# Side-chain preferences of a minibinder against Hfq

The surface of the RNA-binding protein Hfq covered in this study comprised an exposed strand, the loops around it and the side of a neighbouring helix. A 71-residue minibinder lay across it, contributing an extended loop and its first helix.

Target sequence: MSKGQTLQEPFLNALRKERIPVSIYLVNGIKLQGQIDSFDQFVVLLKNTVSQMVYKHAISTIVPSRPVKLAMPEDMQPED

Starting binder sequence: QPGIFMLLVYDDNPRIMARKAEVAIRQLRQLYREELAKARSERDRRELRRQFRAALRFLRRELAAVRRALQ

This is the structural model for those sequences.
């Protein structure tokens, strides 16, 4: 199991719980927008006017529309 | 509060994963430009730069690891 898979579920769950609007960028460059309604190992259910099942295989990144606390421990240090 | 936030969605196929990381780096740069344009203080700009550098380092590490797996 890669480190990325270990981190992604807490991030997705926070977006779902807080109903934060997101942009989903697909590997082919297409952008989808909505809220994460649910997800499992393979798919994300994206809701806007309609609901779309989006395979994680097709997703490159998920970008929240509002600030969310993002921790990247070894690289997140303020400069004095 | 300013923020650069993105989730790279992992895939077991290393060729697809490399493509995802490449797309992610492009989107990170665009997001950084957009957030900088909205920033109203130097404190916010410093935080955005820190977040951008950290995210870029992370994505480059992931891309490098995936490319090693393709050898």
């Amino acid at each position: 199991m890669s480190k990325g898979q270990t981190l992604q579920e807490p991030f997705l769950n926070a977006l779902r719980k807080e109903r934060i609007p997101v942009s989903i960028y697909l590997v082919n460059g297409i952008k989808l927008q909505g809220q994460i309604d649910s997800f499992d190992q393979f798919v994300v259910l994206l809701k806007n006017t309609v609901s779309q099942m989006v395979y994680k295989h097709a997703i490159s990144t998920i970008v929240p529309s509002r600030p969310v606390k993002l921790a990247m421990p070894e690289d997140m240090q303020p400069e004095d | 509060q300013p923020g650069i936030f993105m989730l790279l969605v992992y895939d077991d196929n290393p060729r697809i994963m490399a493509r995802k990381a490449e797309v992610a780096i492009r989107q990170l740069r665009q997001l950084y430009r957009e957030e900088l344009a909205k920033a109203r203080s130097e404190r916010d700009r410093r935080e955005l730069r820190r977040q951008f550098r950290a995210a870029l380092r992370f994505l480059r590490r992931e891309l490098a690891a995936v490319r090693r797996a393709l050898q």

All structures and binding outcomes were computed, and none was measured. In the starting model, binder L7 and V9 formed backbone hydrogen bonds with target I62 and S60, respectively, while binder K20, V23 and Q27 faced the target from the first helix. Each design made one change to the incumbent, the best design up to that point.

## 1. L8V

With L8V, predicted affinity was essentially unchanged, and the start remained the incumbent. Leucine and valine at this loop position both merely grazed target Q8, S60 and T61, so the shorter side chain had little interfacial packing to lose.

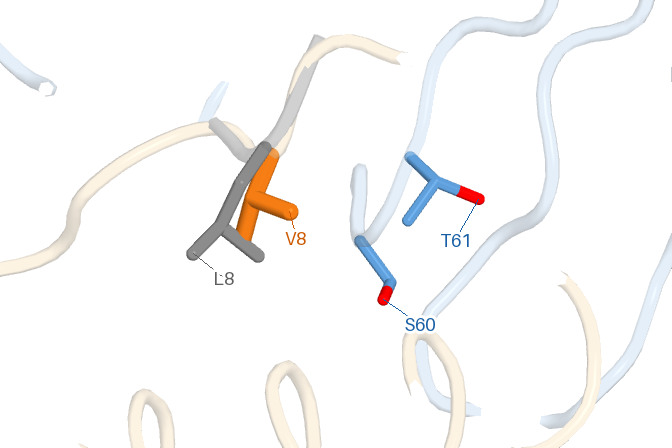
L8V beside target S60 and T61, with the old side chain in gray, the new one in orange and target residues in blue. Throughout, dashed lines are the polar contacts of just the one model drawn; a bond that most other predictions lack is treated as absent in the text.

## 2. R50G

R50G scored level with the incumbent and was not retained. Neither arginine nor glycine at this site in the second helix made lasting contact with Hfq. Elsewhere, binder R19 gained a hydrogen bond to the backbone of target V27, without evident benefit.

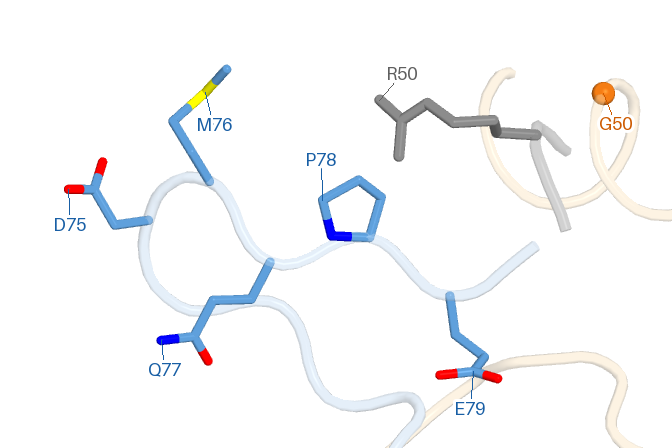
R50G, shown with target residues D75 to E79.

## 3. V9I

Predicted affinity rose with V9I, which became the incumbent. Isoleucine preserved this loop position's backbone bond to target S60 and its packing against K56, I59 and I62, and also reached target Q8. Its extra carbon probably filled the site more completely, although binder L7 lost its packing against target I62.

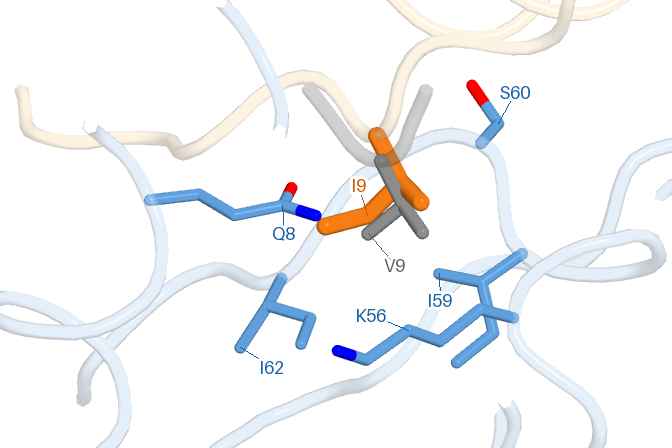
V9I among target Q8, K56, I59, S60 and I62.

## 4. L7V

The L7V design came out behind in the prediction and was set aside. In the binder loop, leucine had rested against Q8, F11 and L12 of the target helix. Valine kept the backbone bond to target I62 but no longer reached L12, suggesting that it was too short for this hydrophobic patch. A hydrogen bond from binder D11 to target H57 also disappeared.

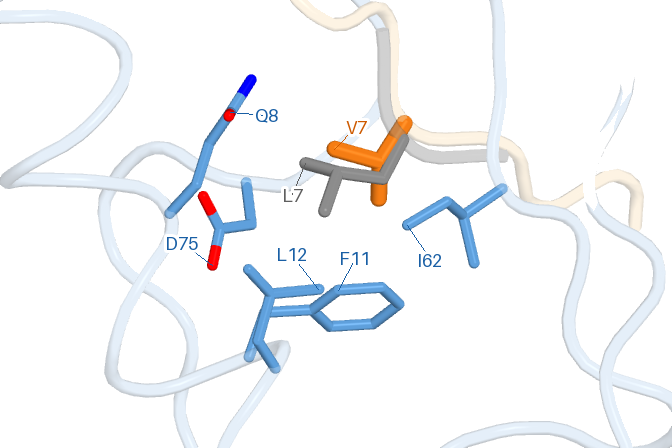
L7V with target Q8, F11, L12 and I62.

## 5. K20R

K20R scored far below the incumbent and was dropped. From the first helix, lysine had lain against target V27, I59 and S60 and donated hydrogen bonds to the backbone of K56, H57 and I59. The arginine design could not be placed reliably. Since the charge was conserved, the broad guanidinium group may have fitted poorly where a compact ammonium group had sat.

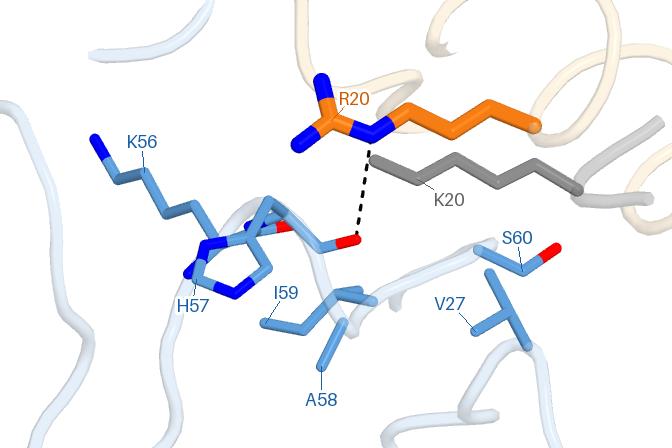
K20R with target V27 and K56 to S60.

## 6. L8Q

Predicted affinity fell sharply with L8Q, so leucine stayed. The model gave no dependable binding arrangement, and leucine's marginal contacts with target Q8, S60 and T61 did not explain so large a loss. As valine had been tolerated, a nonpolar residue here may have supported the loop's own conformation.

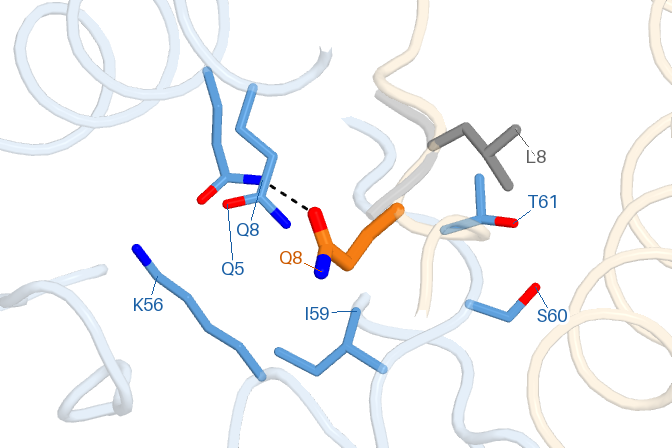
L8Q with target residues including Q8, S60 and T61.

## 7. Y10P

Y10P was predicted to boost binding and joined V9I in the incumbent. Tyrosine had leaned on target G4, whereas proline only brushed target Q8, so the contacts offered no explanation. Proline restricts backbone rotation and may have held the loop nearer its bound shape.

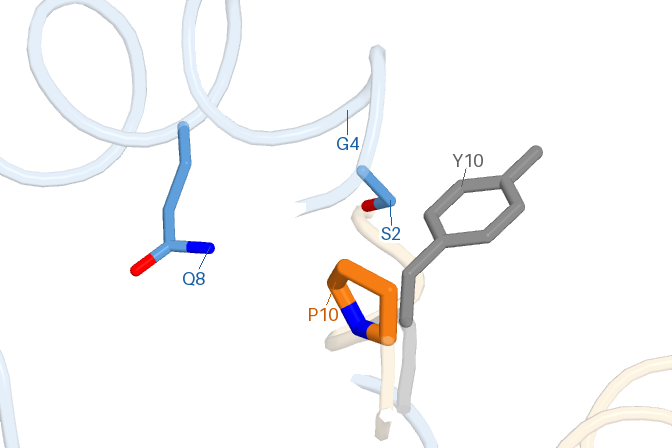
Y10P with target S2, G4 and Q8.

## 8. Q27A

The modelled interaction got stronger with Q27A, and the change was carried forward. Alanine gave up glutamine's hydrogen bond to target Y25 but still touched that residue. Binder A24 gained a backbone hydrogen bond to target S60 and packing against T61, while the binder L7 backbone bonded to T61. The smaller side chain plausibly let the first helix settle closer to the strand.

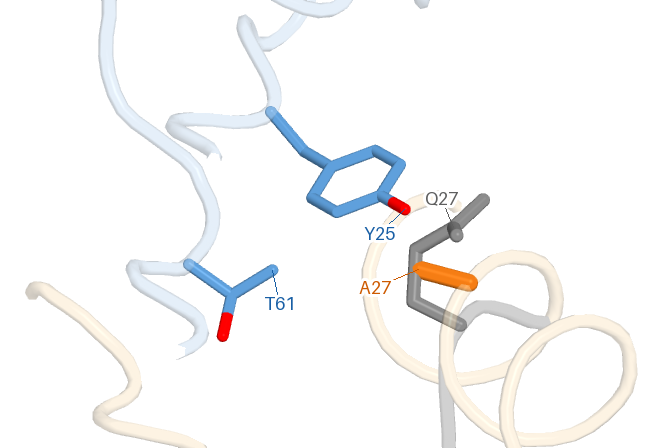
Q27A beside target Y25 and T61.

## 9. K20F

K20F came out far behind in the prediction and was discarded. No well-defined complex emerged. An aromatic ring cannot reproduce lysine's hydrogen bonds to the backbone of target K56, H57 and I59, which probably contributed to the loss.

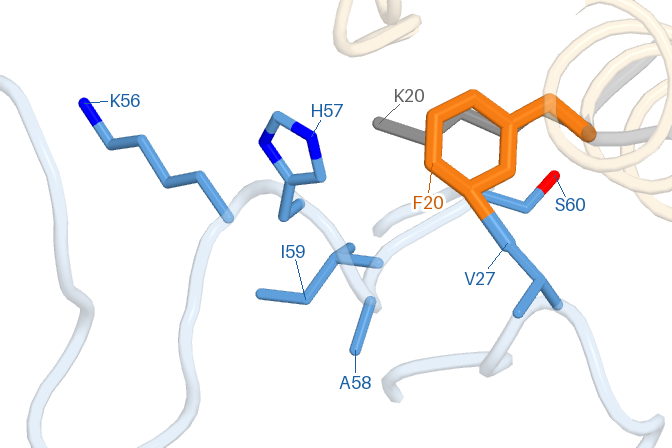
K20F with target V27 and K56 to S60.

## 10. Q1K

Q1K left predicted binding about where it was, and the incumbent stood. The binder's N-terminal glutamine had no persistent target contact, and lysine only skimmed target P67, consistent with a peripheral position.

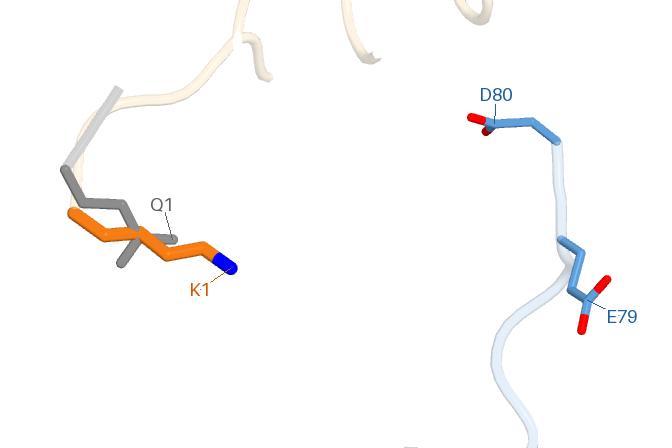
Q1K, shown with target E79 and D80.

## 11. I16M

The I16M design scored alongside the incumbent and did not replace it. Methionine kept this first-helix position's contact with target H57 and extended to V27. The added packing may have been offset by the cost of ordering a more flexible side chain.

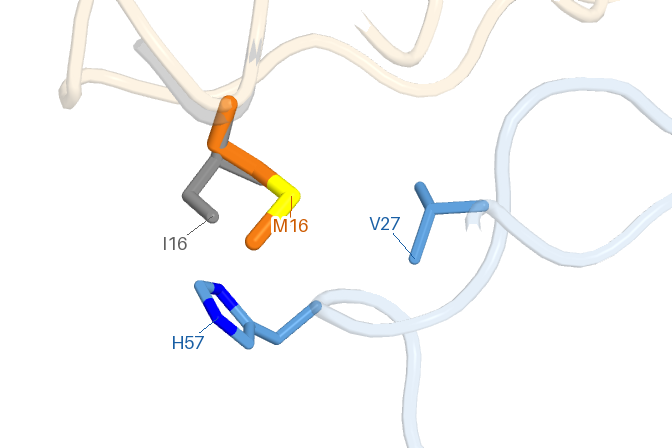
I16M beside target V27 and H57.

## 12. Q1S

Predicted affinity held steady with Q1S, which was not kept. Serine, like glutamine, formed no stable contact with Hfq. Together with the lysine result, this suggested that the terminus was indifferent among these polar residues.

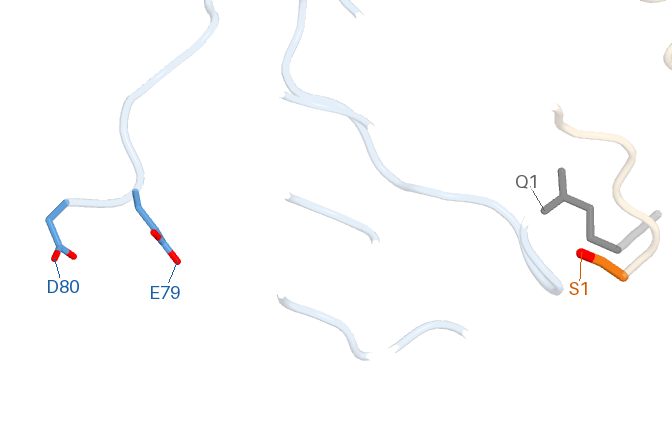
Q1S, shown with target E79 and D80.

## 13. F5Q

F5Q scored above the incumbent and took its place. Phenylalanine at this loop position had contacted target P67. Glutamine retained that contact, added target F11 and P64, and hydrogen-bonded to the backbone of V68. An amide seemed better suited than a ring to a site combining nonpolar side chains with exposed backbone.

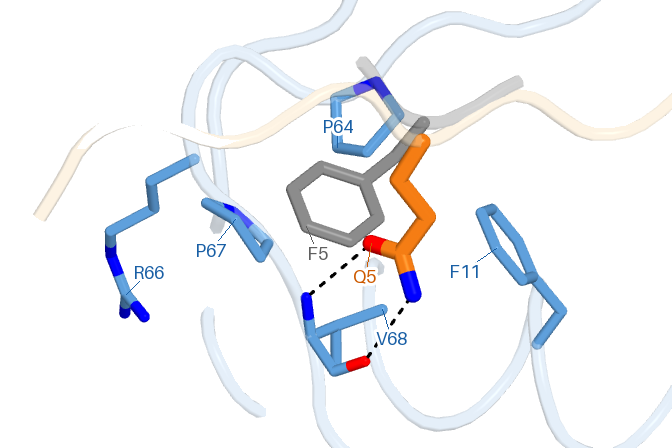
F5Q among target F11, P64, R66, P67 and V68.

## 14. L7F

L7F made no clear difference to the modelled interaction, and leucine was retained. Phenylalanine kept the backbone hydrogen bonds and the contacts with target Q8 and F11, but exchanged target L12 for target Q5, T6 and L7. Binder L8 and F58 also engaged target Q5. These additions may have compensated for the loss of L12, which had gone unreplaced with valine.

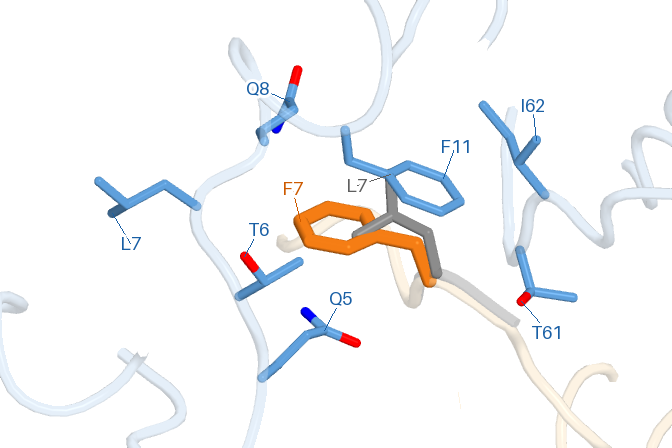
Binder change L7F with target Q5 to Q8, F11, T61 and I62.

## 15. K20L

K20L was predicted to diminish binding greatly and was rejected. Leucine still met target V27 and S60, but lost the packing against I59 and the hydrogen bonds to the K56, H57 and I59 backbone. Neighbouring contacts shifted too, with binder I16 leaving target H57. Nonpolar packing apparently could not substitute for lysine's charged tip.

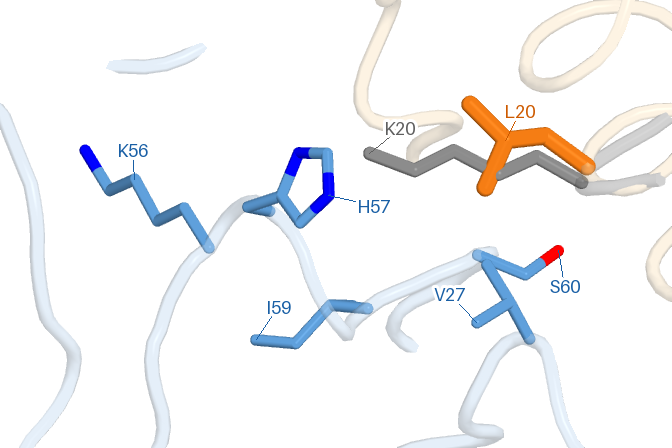
K20L with target V27, K56, H57, I59 and S60.

## 16. D11H

D11H came out even in the prediction, leaving the incumbent in place. Aspartate's hydrogen bond from the loop to target H57 gave way to histidine packing against the same residue, while binder I16 lost its H57 contact. The two arrangements appeared roughly equivalent.

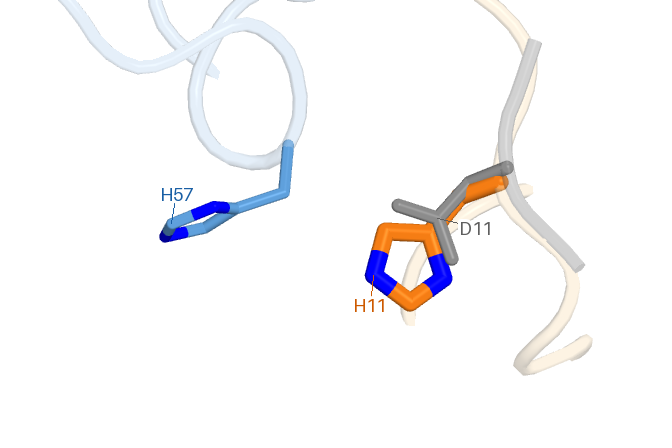
D11H beside target H57.

## 17. K20M

With K20M, the modelled interaction got much weaker, and lysine was kept. Methionine held on only to target S60, losing V27, I59 and lysine's side-chain hydrogen bonds. New packing of binder M6 and L8 against target T61 did not make up the difference. A long, flexible chain without the amine thus seemed insufficient.

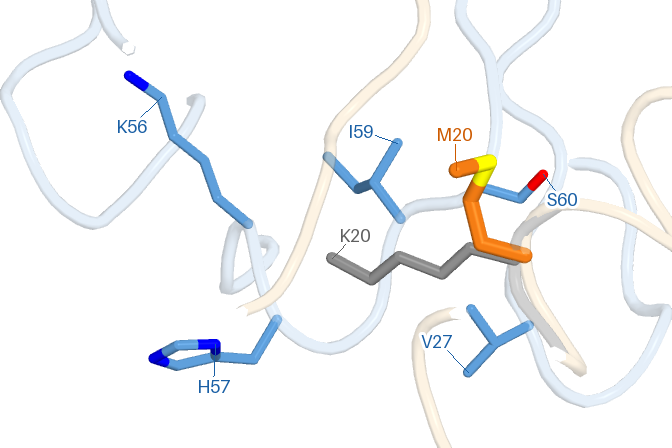
K20M with target V27, K56, H57, I59 and S60.

## The resulting design and the preferences of Hfq

The best design overall was F5Q/V9I/Y10P/Q27A, which scored far above the start and had a confidently predicted interface.

Final binder sequence: QPGIQMLLIPDDNPRIMARKAEVAIRALRQLYREELAKARSERDRRELRRQFRAALRFLRRELAAVRRALQ

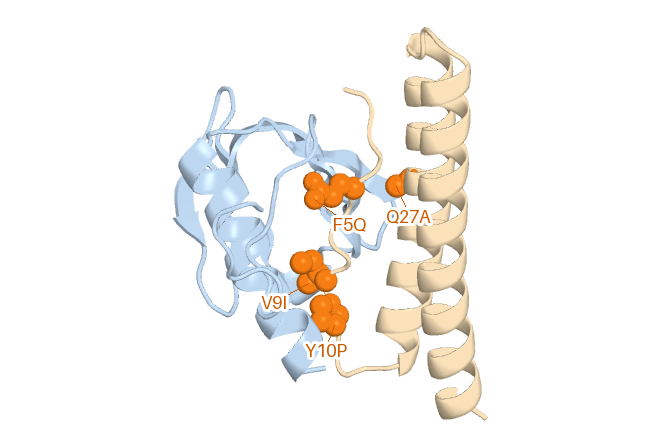
The final complex, with Hfq in pale blue, the binder in pale orange and side chains that differ from the start as orange spheres.

The predictions favored a binder loop paired through its backbone with target S60 and I62, and a helix presenting lysine at position 20 to the backbone of target K56, H57 and I59. Along the loop, they preferred glutamine at position 5 to reach the target V68 backbone, leucine or phenylalanine at 7 to cover the target helix, isoleucine at 9 for fuller packing, and proline at 10. Alanine suited binder position 27, opposite target Y25, while the changes tried at binder positions 1, 11, 16 and 50 mattered little.

The changes to avoid, on these predictions, were shortening binder L7 to valine, placing glutamine rather than an aliphatic residue at position 8, and replacing K20, whether with arginine or with a hydrophobic side chain.